A glutamate on one of the target's helices sat at the centre of this site, where the starting nanobody's CDR2 loop wrapped around it with backbone and side-chain hydrogen bonds. The target was UPF0102 protein CO170_02290 from an unclassified Candidatus Absconditabacteria, possibly a single domain of it. All structures and binding outcomes here were computed, not measured.

Target sequence: MNNYLKEIGKLAEELVADHYKRNGHTILERNFTIRGGELDIVAENTDELIFVEVKAVHHTDDLHNYITPTKLSALKKTIEYYLRRHPTRKPIRLDIAFVKGNIIFDIYRNVTNN

Starting nanobody: QVQLQESGGGLVQAGGSLRLSCTASGRTFSIYAMGWFRQAPGKDREFVAAITLFGGFTDNAGSVKGRFTISRDNAKNTVYLQMNSLKPEDTAVYYCAANDYYQLSDIEEYPYWGQGTQVTVSS

The two are predicted to dock like this:
Amino acid sequence: MNNYLKEIGKLAEELVADHYKRNGHTILERNFTIRGGELDIVAENTDELIFVEVKAVHHTDDLHNYITPTKLSALKKTIEYYLRRHPTRKPIRLDIAFVKGNIIFDIYRNVTNN
Amino acid sequence: QVQLQESGGGLVQAGGSLRLSCTASGRTFSIYAMGWFRQAPGKDREFVAAITLFGGFTDNAGSVKGRFTISRDNAKNTVYLQMNSLKPEDTAVYYCAANDYYQLSDIEEYPYWGQGTQVTVSS
Repeated sequence: MNNYLKEIGKLAEELVADHYKRNGHTILERNFTIRGGELDIVAENTDELIFVEVKAVHHTDDLHNYITPTKLSALKKTIEYYLRRHPTRKPIRLDIAFVKGNIIFDIYRNVTNN
Repeated sequence: QVQLQESGGGLVQAGGSLRLSCTASGRTFSIYAMGWFRQAPGKDREFVAAITLFGGFTDNAGSVKGRFTISRDNAKNTVYLQMNSLKPEDTAVYYCAANDYYQLSDIEEYPYWGQGTQVTVSS
């Protein structure tokens, strides 16, 4: 990935982080990384702990194509690593935010089902 | 506010297999760990196995390692205990438990319990 794509990803992450802050969340961590996975943003409000994956997209058709079973499995594993280090009694939620250009196009909330 | 119901217990000969199930209802989204515990007659309740929210980590008591496998199916809100190579000393009431905090093997950290299912292993 060239520096252009890294910069686009950083800008998308900042945009999403600012969105959650404006909507009553505290950003606890960014770019939490383990072997085999990464969490882009960890945020919380009074009720929940929210893990946010940020996807910069070129096409807004079929956004579900950016969420594969393999990617979702990797996110879940990484979430469990995070929770082992940062125990909580708050319910957890995984959101996926889709960014096109400088705009949050859509947020898929709570994409993990128990 | 989680309710747990075990099933699958019964009588089995030594060397045999059973699969226990535990279905959770209510607040399962935030249940971090599910566990199986057992209590033999005249003994204290003891840890058997536990599994994390998404199944990324499991833990087993040493006495059942290699013989028992815990798994979960979150779409069905169900945790399973596959018990193979059963021995008479595995005879016990088996309890499903749930924990909304990250601790897998400590019985005192599990606030939610099922009613238990009897497993009897004959020689």

Numbering runs sequentially along each chain, with no antibody scheme. The glutamate was target E80, and the site continued from its helix through a loop spanning P87 to P91, met by the binder's CDR3, to I92 on a strand. Each trial mutated the incumbent, the best design up to then, and was compared with it.

## Trial 1: Y32K

Binder Y32, in CDR1, had no consistent contact with the target. What Y32K produced was tighter predicted binding, and the variant became the incumbent. The lysine hydrogen-bonded to the backbone of target K90. Its long, flexible side chain probably delivered an amine to a carbonyl that tyrosine had left unused.

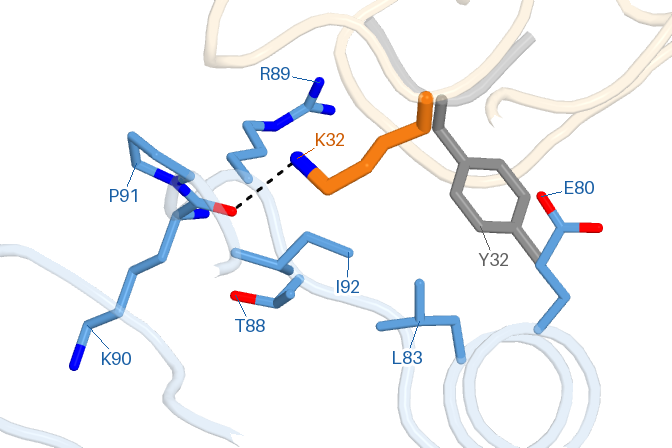
Y32K near target T88, R89 and K90, with the old side chain gray, the new one orange and target residues blue. The close-ups each come from a single predicted structure, whose polar contacts are dashed; some don't hold up in repeat predictions, and the text doesn't count them.

## Trial 2: F54W

In CDR2, F54 lay against target K76, I79, E80, I92 and T112, with its backbone hydrogen-bonded to E80. For predicted binding, F54W was inconsequential, and the incumbent stayed. Tryptophan made the same contacts, suggesting that this largely nonpolar patch had room for a bigger ring but little more to offer it.

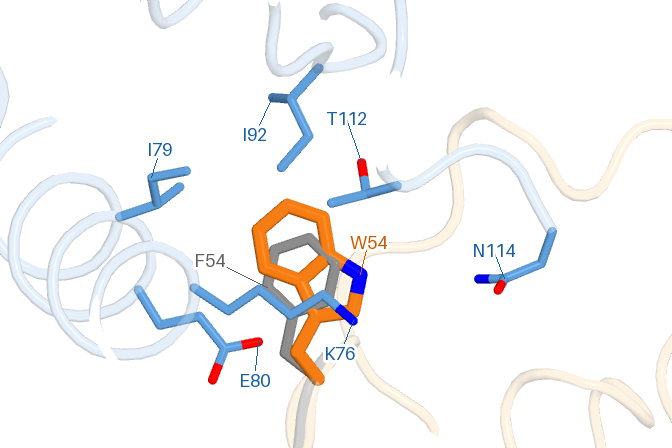
F54W among target K76, I79, E80, I92 and T112.

## Trial 3: F57P

The ring of F57, also in CDR2, rested on target E80, Y81 and R84. On the computed evidence, F57P seemed to hurt binding badly, and it was dropped. The variant could not be placed reliably on the target. Proline removed a broad, flat surface and may also have distorted the backbone around E80.

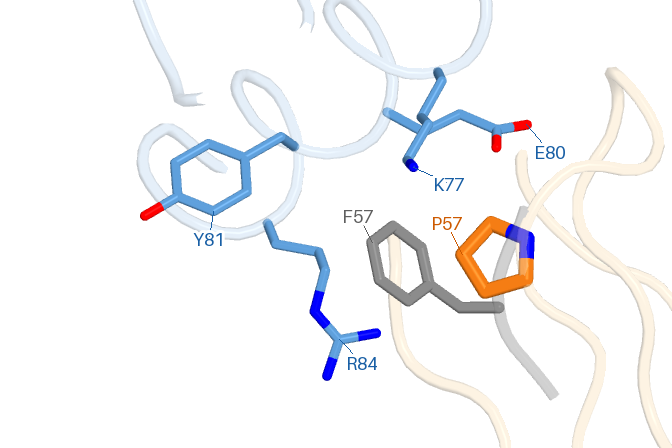
F57P beside target E80, Y81 and R84.

## Trial 4: F29S/Y101L/P111D

F29 in CDR1 touched target P91. In CDR3, Y101 covered target P87, T88 and R89, while P111 had no lasting contact. The F29S/Y101L/P111D variant was predicted to be far less able to bind and was set aside. No dependable binding arrangement emerged, so the loss could not be traced to any one mutation.

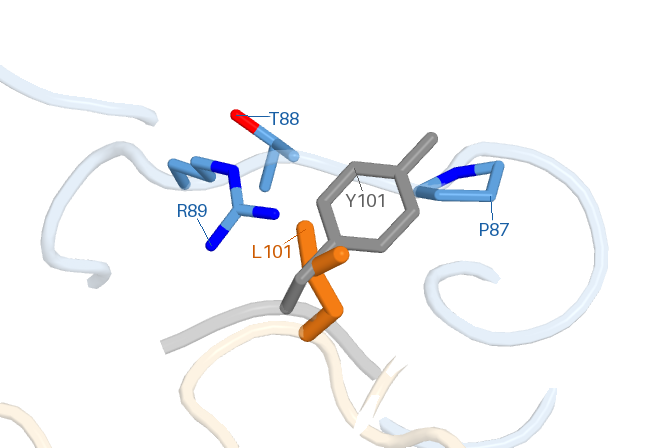
Y101L beside target P87, T88 and R89.

## Trial 5: F57I

F57I put a branched aliphatic side chain in place of the ring over target E80, Y81 and R84. All told, the variant was predicted to bind far more weakly, and the incumbent stood. Its placement was again uncertain. Isoleucine kept the nonpolar character without proline's backbone constraint, so this helix face seemed to need a flat ring in particular.

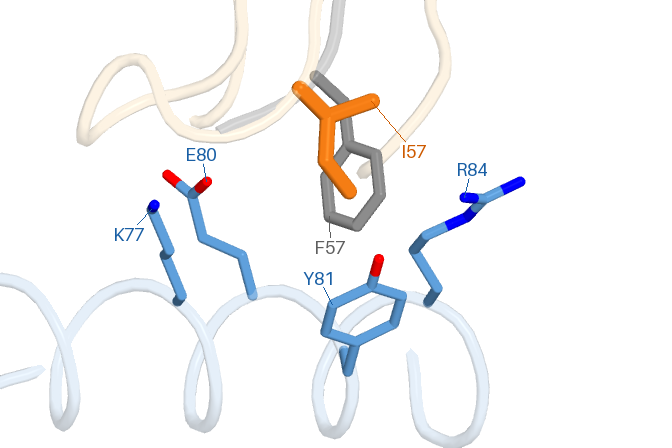
F57I beside target E80, Y81 and R84.

## Trial 6: F57I/Y101L/P111D

This trial replaced F57 on the target helix, Y101 on the P87 to R89 stretch, and the unengaged P111. What F57I/Y101L/P111D produced was much weaker predicted binding, and it was discarded.

I57 and L101 kept their predecessors' partners, D111 formed a salt bridge with target R89, and binder Y102 and L104 gained contacts with target R84. However, binder L53 left target I92, and binder E109 lost its salt bridge to R89. F57I was the likely liability, given its result alone, even though its contacts looked intact.

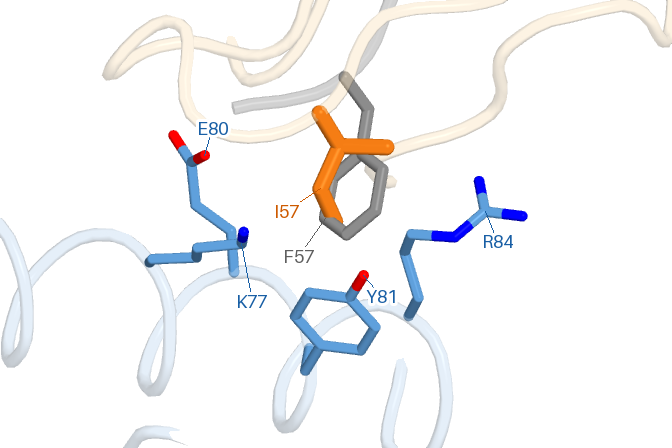
F57I with target K77, E80, Y81 and R84.

## Trial 7: F29D

F29D put a carboxylate where the CDR1 ring met target P91. For predicted binding it was very harmful, and the incumbent remained. The resulting complex was too uncertain to interpret. A short, charged side chain is a poor partner for proline's nonpolar ring, and F29 may also have supported the shape of its own loop.

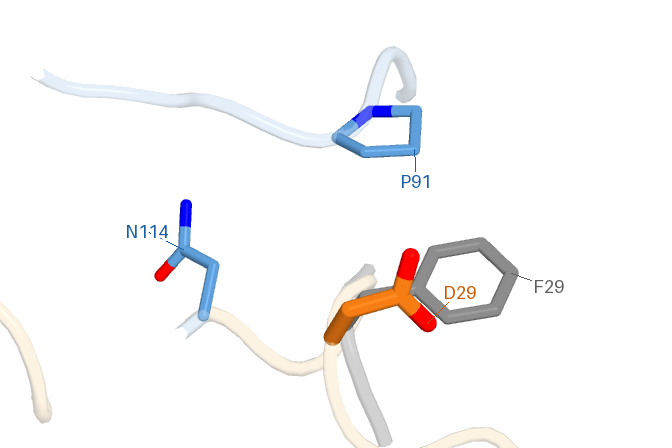
F29D, laid onto the earlier design's pose, near target P91 and N114.

## Trial 8: F29S/Y101E/Y102L

The outgoing residues were all aromatic: F29 on target P91, Y101 on P87, T88 and R89, and Y102 of CDR3 on L83 and R84. In the prediction, F29S/Y101E/Y102L seemed to hurt binding severely, and it was not kept. There was no trustworthy placement to inspect. Losing F29 was a plausible cause after trial 7, though the CDR3 mutations could have contributed.

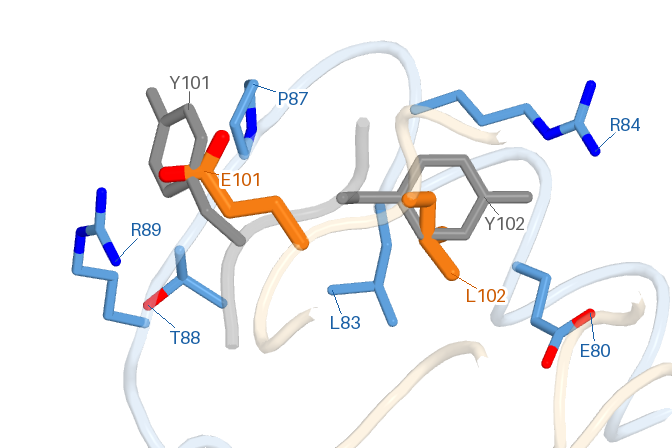
Y102L and Y101E near target L83, R84, P87, T88 and R89.

## Trial 9: Y101R

Y101R introduced a positive charge where tyrosine covered target P87, T88 and R89. The variant was predicted to leave the binder less able to bind, so tyrosine stayed. Arginine touched only R89, bringing like charges close together. Repulsion and the lost cover over P87 and T88 probably both counted against it.

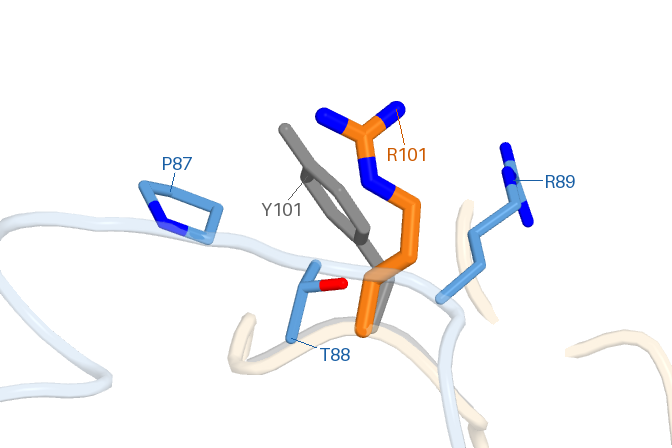
Y101R facing target P87, T88 and R89.

## Trial 10: F57W/Y102F/E109Q

F57 lay on target E80, Y81 and R84, Y102 touched L83 and R84, and E109 in CDR3 formed a salt bridge with R89. All told, the F57W/Y102F/E109Q variant was predicted to bind about as well as the incumbent, which it did not replace.

W57 kept Y81 and R84 but left E80, which F102 picked up, and Q109 held R89 through a hydrogen bond. These conservative swaps apparently preserved enough of the original chemistry, although gains and losses may have cancelled.

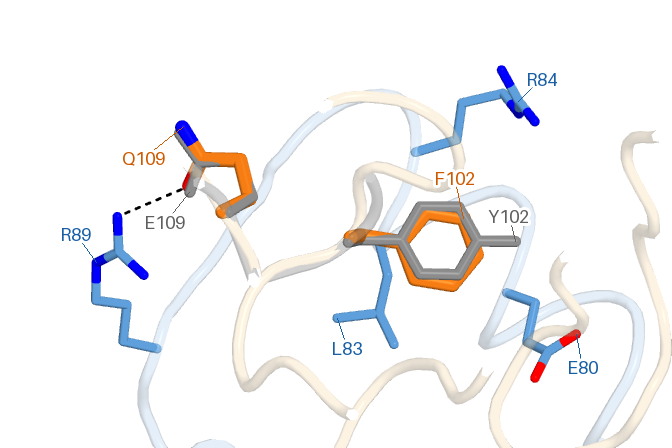
Y102F and E109Q near target E80, L83, R84 and R89.

## Trial 11: F54W/Y101E/Y102G

F54 occupied the patch around target I79 and I92, Y101 covered P87 to R89, and Y102 leaned on L83 and R84. What F54W/Y101E/Y102G produced was tighter predicted binding, and all three mutations entered the incumbent.

W54 kept the same partners. E101 touched P87 and formed a salt bridge with R89, while G102 made no regular contact. Binder D100 and E109 lost their salt bridges to R89, though D100 still lay against it, and K32 reached target I92. Since F54W alone had been neutral, the CDR3 pair was the likelier source of the gain, perhaps because glycine let the loop settle differently.

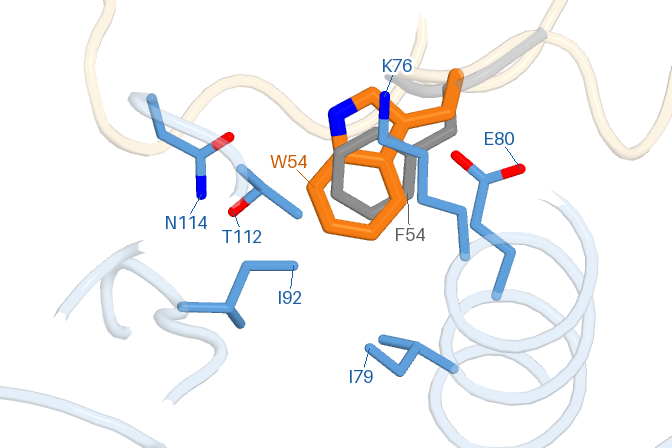
F54W with target K76, I79, E80, I92 and T112.

## Trial 12: E101L

E101L removed the carboxylate from the residue that touched target P87 and paired with R89. For predicted binding it was beneficial, and the variant became the incumbent. Leucine gave up the salt bridge but lay across P87, T88 and R89, as tyrosine had. Nonpolar cover for this loop was apparently worth more than an exposed ion pair.

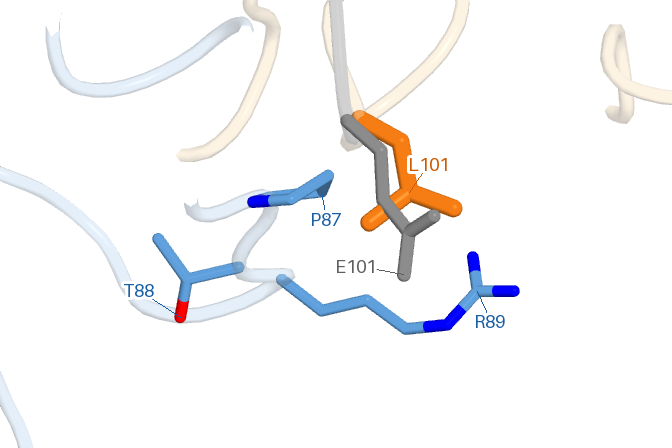
E101L against target P87, T88 and R89.

## Trial 13: F29Y/T52N/W54L

F29 touched target P91, T52 in CDR2 hydrogen-bonded to E80, and W54 filled the patch around I79 and I92. As modelled, F29Y/T52N/W54L seemed to hurt binding greatly, and it was rejected. The binder found no convincing position. A smaller side chain at 54, altered hydrogen-bond geometry at 52 or the added hydroxyl at 29 could each have been responsible.

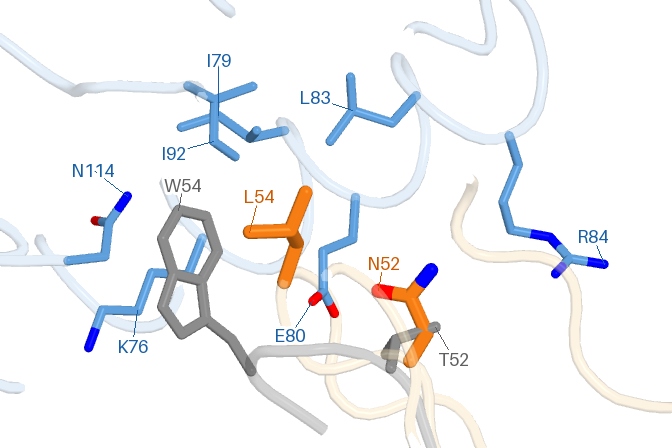
W54L and T52N, laid onto the earlier design's pose, near target K76, I79, E80 and I92.

## Trial 14: G56L/F57I

G56 in CDR2 met target E80 through a backbone hydrogen bond, next to F57 on E80, Y81 and R84. The G56L/F57I variant was expected to be far less able to bind, and the incumbent held.

L56 kept the hydrogen bond and touched K76, K77 and E80, while I57 retained the ring's partners. The backbones of binder G55 and I57 gained bonds to E80 as L53 lost its own, and K32 left I92. The contacts did not explain so large a drop, but F57I had been damaging alone.

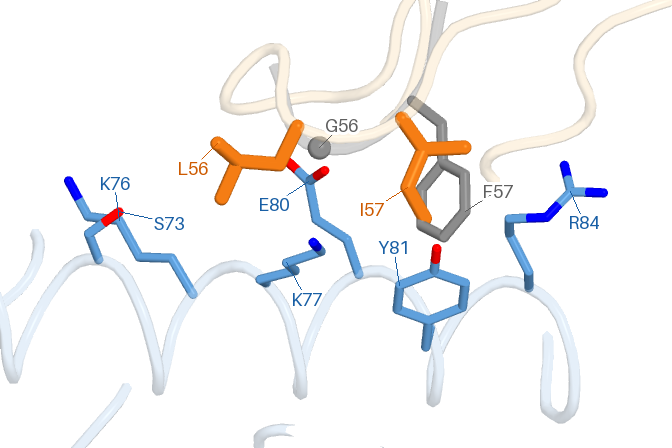
F57I and G56L along target K76, K77, E80, Y81 and R84.

## Trial 15: G56L/P111D

Here the mutations fell on G56, bonded through its backbone to target E80, and on P111, still without a contact. All told, the G56L/P111D variant was predicted to bind more strongly, and it became the incumbent.

L56 kept its backbone bond and lay against K77, E80 and Y81, while D111 formed a salt bridge with R89. As in trial 14, G55 gained a backbone bond to E80, L53 lost one, and K32 left I92. Added helix coverage and the ion pair could both have helped, but neither mutation was tested alone.

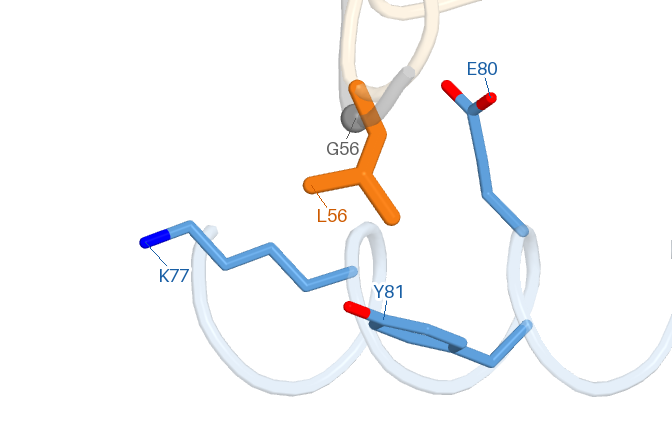
G56L against target K77, E80 and Y81.

## Trial 16: F29S/D100L/G102L

F29 rested on target P91, D100 in CDR3 lay against R89, and G102 had no stable partner. What F29S/D100L/G102L produced was much weaker predicted binding, and it was not adopted.

L100 stayed on R89 and L102 reached L83 and R84, but S29 only grazed P91 and I92. Binder S30 also lost P91, and L53 lost I92. This suggested that F29 had steadied that edge of the interface, although F29S was never isolated.

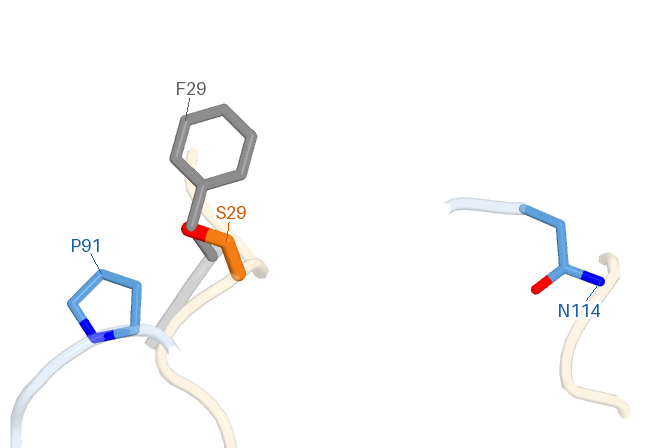
F29S near target P91 and N114.

## The final design and the site

The best design came from trial 15 and carried Y32K/F54W/G56L/Y101L/Y102G/P111D. It was predicted to bind far better than the start, with a confidently modelled interface.

Final sequence: QVQLQESGGGLVQAGGSLRLSCTASGRTFSIKAMGWFRQAPGKDREFVAAITLWGLFTDNAGSVKGRFTISRDNAKNTVYLQMNSLKPEDTAVYYCAANDLGQLSDIEEYDYWGQGTQVTVSS

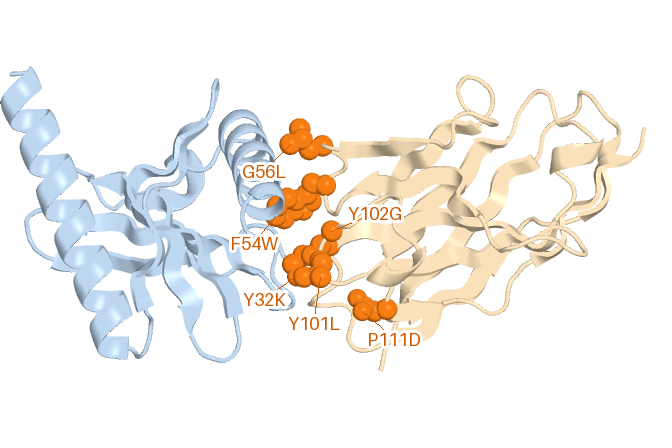
The whole final complex, with the target pale blue, the binder pale orange and side chains that differ from the start as orange spheres.

The predictions favored a CDR2 that held target E80 through T52 and the backbone of residues 54 to 56, flanked by aromatic rings. Phenylalanine or tryptophan suited binder position 54, over target I79 and I92, and phenylalanine suited 57, over Y81 and R84, where tryptophan was tolerated in combination. Leucine at 56 added helix contact when 57 kept its ring.

Along the target loop, they favored phenylalanine at binder position 29 against P91, lysine at 32 for the backbone of T88 and K90, and leucine at 101 across P87 to R89. Aspartate at 111, paired with R89, and glycine at 102 were supported only alongside other mutations.

The predictions argued against proline or isoleucine at 57, small polar or charged residues at 29, and a positive charge at 101 facing target R89.